# Reading a nanobody's interface with GlpE

The target is GlpE, a thiosulfate sulfurtransferase from an unclassified member of the Bacteroidota.

Target sequence: MIKHLVSVLLILLTIHSASMSQESVPVAKNVNAAEFAKLIASKAGIILDVRTAPEVKKGAIANSVNIDFFADDFAAQISKLDKNKPVYVYCASGGRSGEAMEMMSKLGFKTIYNLEGGYSAWLKMHPAK

Starting nanobody: QVQLQESGGGLVQAGGSLRLSCAVSGITLEILYMYWYRQAPGKQRELVAIISIGGIAKYADSAKGRFTISRDNTKNTVYLQMDNLKPEDTAVYYCNAEDDLGGYWGQGTQVTVSS

Predicted complex (target, then binder):
């Protein structure tokens, strides 16, 4: 009797612990260049450059993927990204990428970080040689 | 020296219209992405409208259907036509420009919409 009671209690405790859901709270927020650099170092998600191709040719954050914010099919291209992975989005000064972050949030992306001050702020931390 | 100068703000009754202008000097508008932002008292600055170098416009949800951004490269000027104004549109409106290296800001123009 005591063995079954302890076994049931242990099973209930493990079921209770295993059944406790982790809070899954969507994140859409602006971060500064130092925070952005720390976040992208994890390689957990995609670095998204929403500038034009000519802007990207002049310099971009390493390993970024470019989808032009003003492309006719921008929303369609964004919708192909994995919504369960973090997106680290930037543009030249944060305007286009802030709007892109708002769109991605409405499309169901779980975690989005916008680089405050854009590529300009990035360059101040990482000056070109 | 690059300068952005906003004008056209003022007091207007709800339902009215205003046209804001942003005159750009020291740089050609043809290489700039242009933005209108606004900041209401006690609130964070928010994007209103964007116009690309090629003239493609995008709007914040609060502006869609009421506001129109346009550019006139011959006058080196960007406009924000604001129609059907609401008291919630009361704010300082800022012109902002981006080239491929950074951005420039105007000093702002006050828009006040009375009920």

The site on the target combines loop residues (T52, F69, F70, A92, S93) with helical ones (E55, K58, G95, R96, E99, S120). Nothing here is measured; every structure and outcome is a computed prediction.

Each variant is built on the baseline, the best design so far. Changed positions always belong to the binder, which is numbered sequentially rather than by an antibody scheme.

## 1. Positions 52 and 98

The changes are S to P at position 52 and E to R at position 98. S52 touches target F70, while E98 hydrogen-bonds to target S93 and forms a salt bridge with target R96. Is the pair predicted to improve or spoil binding?

Result: It is predicted to spoil it, and no reliable pose emerges. Arginine may be repelled by R96, and proline may strain CDR2.

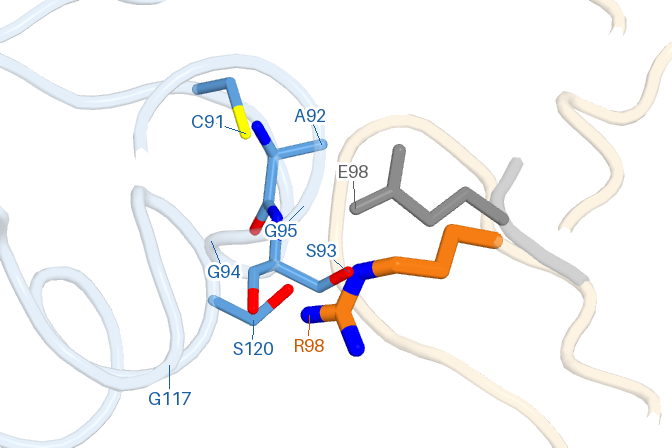
E to R at position 98, overlaid on the baseline's pose near target A92, S93 and G95, with the old side chain gray, the new one orange and the target blue. The close-ups each come from a single predicted structure, whose polar contacts are dashed; the text goes by what most predictions agree on, which may be fewer bonds.

## 2. Positions 50 and 52

This variant has I to L at position 50 and S to G at position 52. Both old residues touch target F70, and I50 also reaches F69 and R96. Could it give a tighter predicted hold?

Result: No, a looser one, with the binder's placement uncertain. Leucine's different branching may fit poorly, or glycine may leave the loop too flexible.

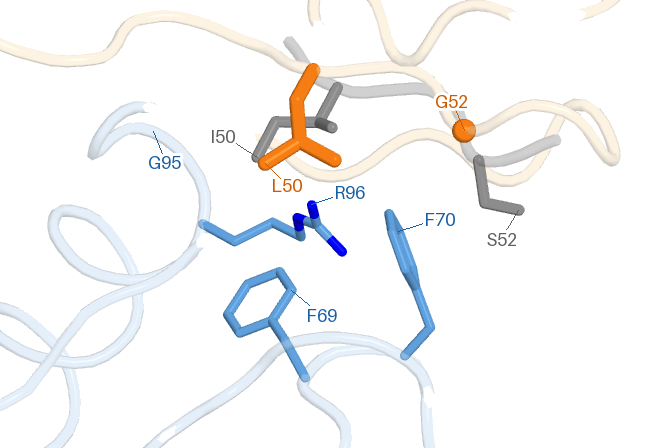
I to L at position 50 and S to G at position 52, beside target F69, F70 and R96.

## 3. Positions 33, 35, 58 and 98

Here we try Y to W at position 33, Y to Q at position 35, K to S at position 58 and E to W at position 98. On the target, Y33 touches T52, E55, F70 and R96; Y35 touches G95; binder K58 meets F69 and F70; and E98 engages S93 and R96. Claim: this variant is predicted to bind better. Agree or disagree?

Result: Disagree; it is predicted to bind worse, and has no dependable pose. The tryptophans may crowd the site, and E98's charge is gone, but the causes cannot be separated.

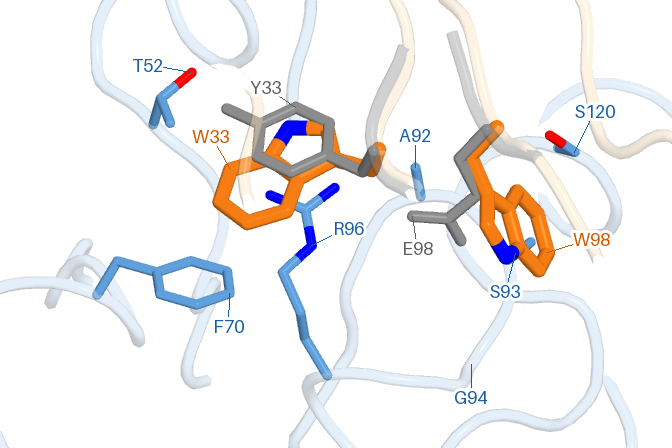
E to W at position 98 and Y to W at position 33, overlaid on the baseline's pose near target F70, S93 and R96.

## 4. Positions 33, 50, 58 and 103

The changes are Y to M at position 33, I to V at position 50, K to W at position 58 and G to S at position 103. Y33, I50 and binder K58 surround target F70, with the lysine hydrogen-bonding to target F69's backbone. G103 has no steady contact. Is this a predicted improvement or a regression?

Result: An improvement, and it becomes the baseline. M33 and V50 touch F70, W58 lies against target F69, F70 and E99, and S103 grazes target S93. Binder Y35 gains contact with target R96, while binder D61 loses its salt bridge to target K106. A broad aromatic with smaller neighbours may suit the phenylalanines, though no single change can take the credit.

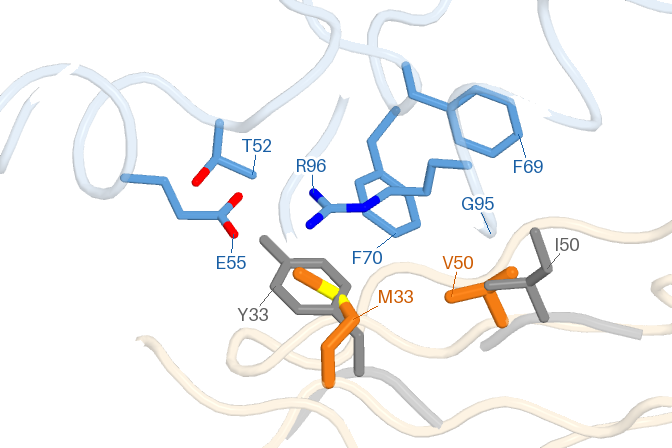
Y to M at position 33 and I to V at position 50, near target E55, F69, F70 and R96.

## 5. Positions 50, 52, 58 and 101

Take V to T at position 50, S to L at position 52, W to H at position 58 and L to N at position 101. V50, S52 and W58 all touch target F70, and L101's backbone hydrogen-bonds to target S120. Would swapping these in be a predicted upgrade?

Result: No, a large downgrade, without a trustworthy pose. Threonine and histidine probably make a poorer nonpolar cover for F70, and leucine may be too big at 52.

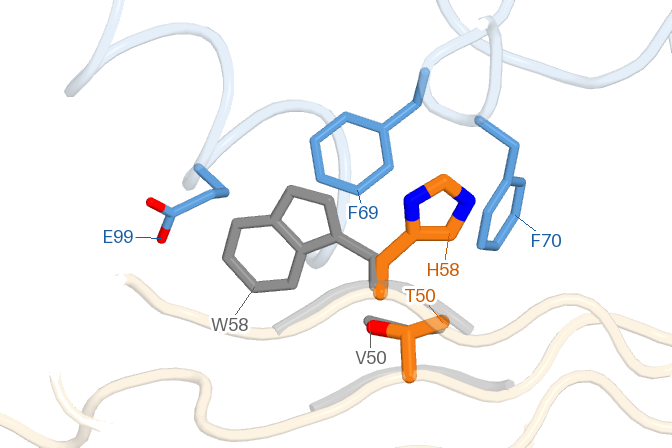
W to H at position 58 and V to T at position 50, overlaid on the baseline's pose beside target F69, F70 and E99.

## 6. Positions 35, 98 and 101

This variant has Y to F at position 35, E to F at position 98 and L to F at position 101. Y35 hydrogen-bonds to target R96. E98 bonds to target S93 and R96 but sits near like-charged target E55, and L101's backbone meets target S120. Is this bad news for predicted binding?

Result: Yes, very bad news, and the pose is unresolved. Phenylalanine can supply neither Y35's hydroxyl nor E98's charge, which probably outweighs any relief near E55.

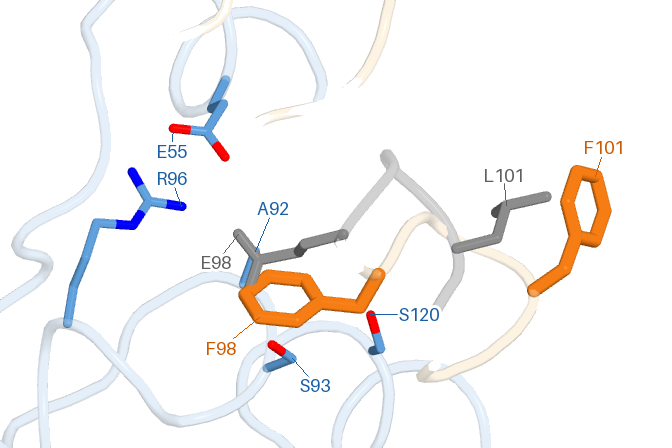
E to F at position 98 and L to F at position 101, overlaid on the baseline's pose near target S93, R96 and S120.

## 7. Positions 30, 54 and 99

The changes are E to P at position 30, G to D at position 54 and D to N at position 99. None of the old residues touches the target steadily. Do you expect predicted binding to improve or suffer?

Result: It improves greatly, and this becomes the baseline. The new residues make no steady contact either, so contacts do not explain the gain. Loop shape or charge balance might.

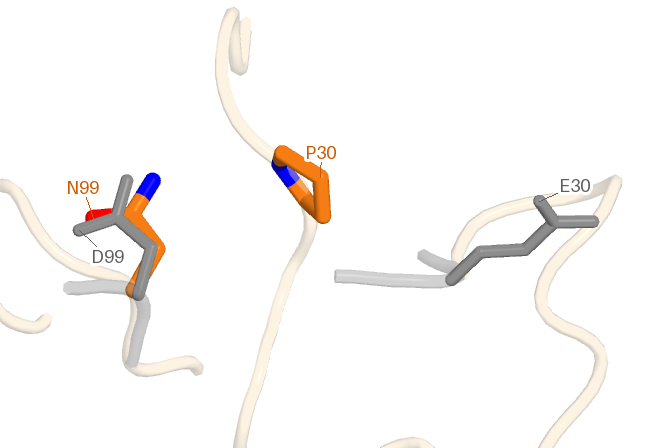
D to N at position 99 and E to P at position 30, with no target residue close enough to draw.

## 8. Positions 32 and 56

Consider L to Q at position 32 and I to L at position 56. L32 brushes target K58, and I56 rests against target F70. Could these tighten the modelled hold?

Result: Yes, the modelled hold is tighter, and both changes carry forward. The contact partners stay the same, leaving the cause unclear. Leucine may fit F70 better, or glutamine may suit the polar surroundings of the lysine.

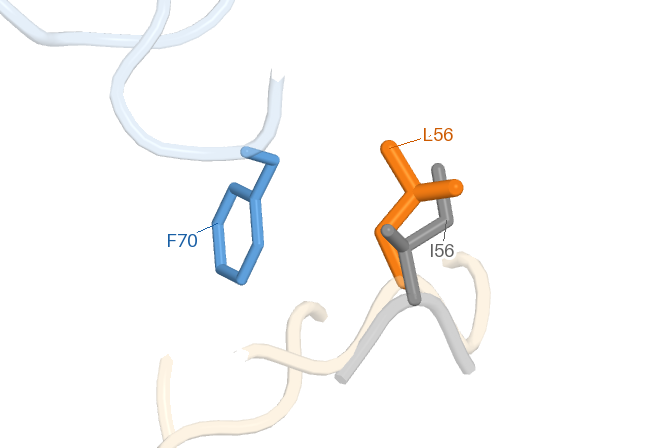
I to L at position 56, beside target F70.

## 9. Positions 35, 51, 100 and 101

Here we try Y to G at position 35, I to T at position 51, D to E at position 100 and L to Y at position 101. On the target, Y35 meets G95 and R96, I51 grazes F70, and L101 grazes S120. D100 forms a salt bridge with target K58 and a backbone hydrogen bond with S120. Claim: predicted binding beats the baseline's. Agree or disagree?

Result: Disagree; it is predicted to be far worse, with no convincing pose. Glycine probably leaves a gap at G95 and R96, and the longer glutamate may misplace its charge.

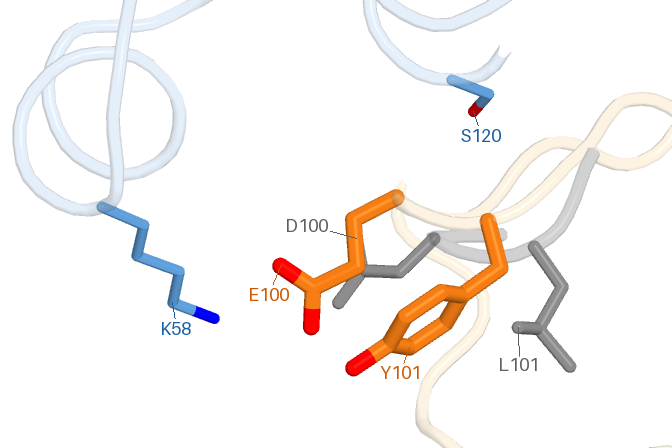
D to E at position 100 and L to Y at position 101, near target K58 and S120.

## 10. Positions 35 and 101

The changes are Y to R at position 35 and L to F at position 101. Y35 touches target G95 and hydrogen-bonds to target R96, while L101 only skims target S120. For predicted binding, is this an improvement or a regression?

Result: A large regression, and the binder cannot be placed reliably. Arginine beside R96 plausibly brings repulsion, though the phenylalanine may contribute.

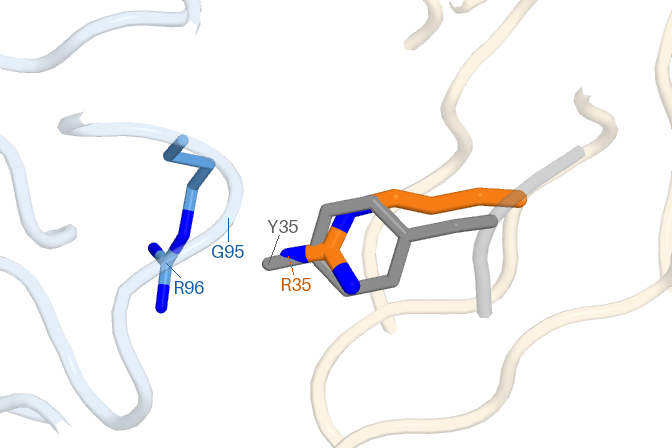
Y to R at position 35, beside target G95 and R96.

## 11. Positions 32, 33 and 52

Suppose we swap in Q to F at position 32, M to I at position 33 and S to N at position 52. Q32 brushes target K58, M33 touches target F70 and R96, and S52 touches F70. Would that be a predicted upgrade?

Result: No, a steep downgrade, with an uncertain pose. Branched isoleucine may not follow methionine's path, and asparagine may fit poorly against F70.

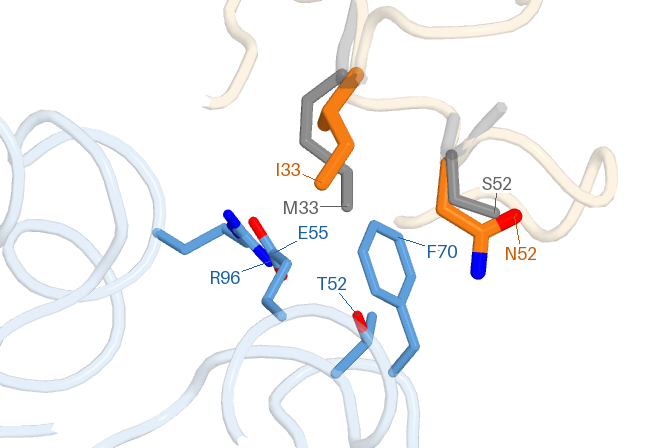
M to I at position 33 and S to N at position 52, near target E55, F70 and R96.

## 12. Positions 50, 57 and 58

This variant has V to I at position 50, A to T at position 57 and W to K at position 58. V50 touches target F70, A57 grazes it, and W58 spans target F69, F70 and E99. Is this bad news for predicted binding?

Result: Yes, markedly so. I50 adds contact with target R96, and T57 still grazes F70. Binder K58 regains its hydrogen bond to F69's backbone but misses E99. The bond may be poor compensation for tryptophan's broad face.

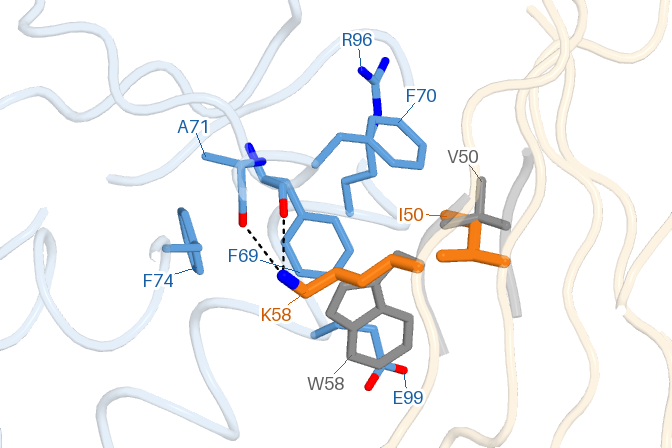
W to K at position 58 and V to I at position 50, near target F69, F70, R96 and E99.

## 13. Positions 33 and 103

The changes are M to Y at position 33 and S to L at position 103. M33 touches target F70 and R96, and S103 skims target S93. Are they predicted to improve or spoil binding?

Result: They are predicted to spoil it badly. Y33 keeps both partners and hydrogen-bonds to target E55, and L103 settles against S93. However, binder Y35 loses its packing with target G95 and R96, and binder S52 loses F70. The added bulk may push these neighbours off the target.

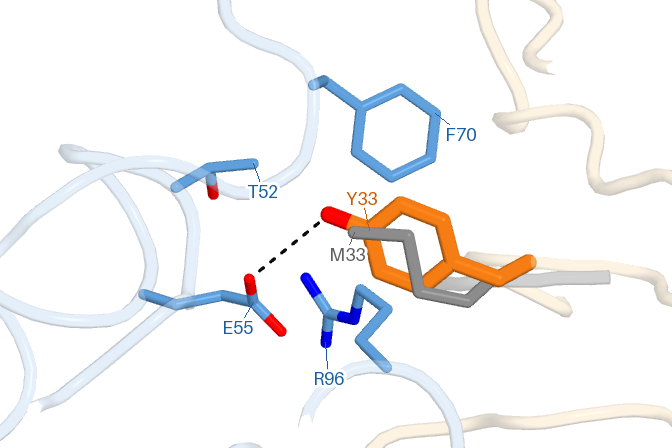
M to Y at position 33, near target T52, E55, F70 and R96.

## 14. Positions 33 and 56

Now take M to Y at position 33 with L to I at position 56. Both old residues touch target F70, and M33 also meets target R96. Could this pair give a tighter predicted hold?

Result: No, a much looser one, without a credible pose. Tyrosine at 33 is shared with variant 13, suggesting that it suits this baseline poorly, although it is not tested alone.

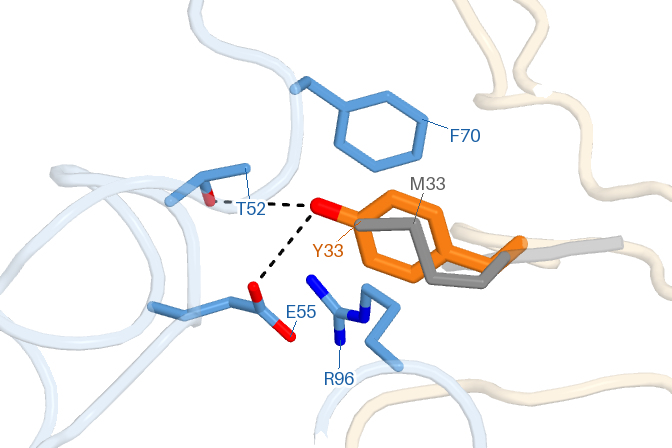
M to Y at position 33, shown with target T52, E55, F70 and R96.

## 15. Positions 50, 55, 57 and 103

The changes are V to I at position 50, G to D at position 55, A to T at position 57 and S to G at position 103. V50 touches target F70, G55 has no steady contact, and A57 and S103 graze target F70 and S93 respectively. Claim: this is predicted to bind better. Agree or disagree?

Result: Disagree; it is predicted to bind worse. I50 adds target F69 and the other changed positions contact much as before, but binder D100 loses its backbone hydrogen bond to target S120, which may explain the drop. Variant 12 shares I50 and T57 and falls further, hinting that keeping W58 matters.

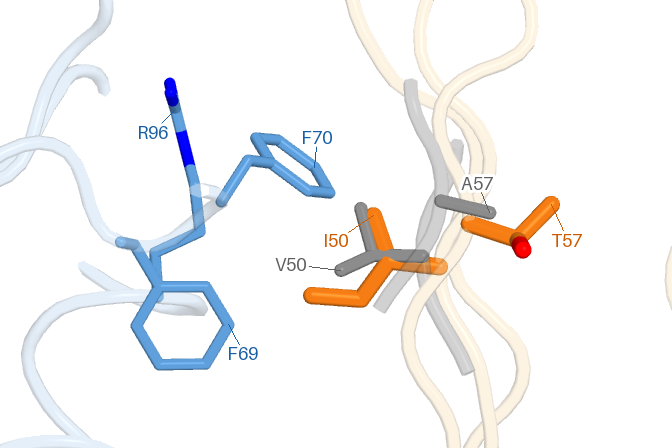
V to I at position 50 and A to T at position 57, near target F69, F70 and R96.

## The best design and what GlpE favors

The best design is variant 8, which accumulates the changes of variants 4, 7 and 8. It is predicted to bind far better than the start, with a confidently modelled interface.

Final sequence: QVQLQESGGGLVQAGGSLRLSCAVSGITLPIQMMYWYRQAPGKQRELVAVISIDGLAWYADSAKGRFTISRDNTKNTVYLQMDNLKPEDTAVYYCNAENDLGSYWGQGTQVTVSS

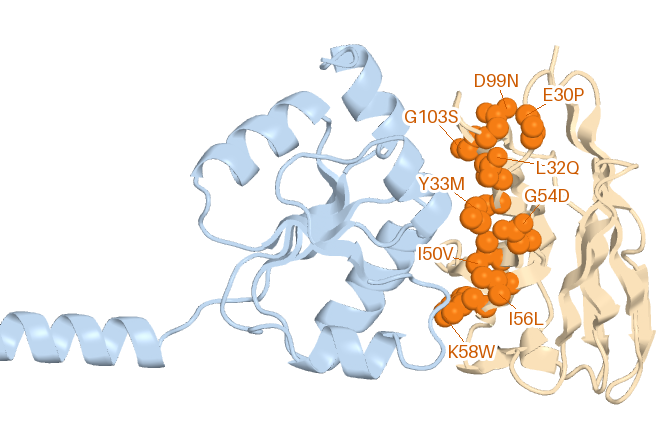
The final complex, with the target pale blue, the binder pale orange and side chains that differ from the start as orange spheres.

The predictions favor a mostly nonpolar cover for target F70: flexible M33, compact V50, small S52, L56 and a broad aromatic W58, which also reaches target F69 and E99. Binder L47 adds contact with E99.

Beside that patch, they favor polar partners. Binder Y35 offers a ring and a hydroxyl to target G95 and R96, acidic E98 engages target S93 and R96, and acidic D100 pairs with target K58 while its backbone bonds to target S120. Binder P30, D54 and N99 are worth keeping together, although they make no steady contact.

The predictions argue against positive charge facing target R96, against replacing Y35, S52, W58 or E98, and against extra bulk at 33 or 50, even when it adds contacts. Because every variant combines changes, these preferences for individual positions remain inferences.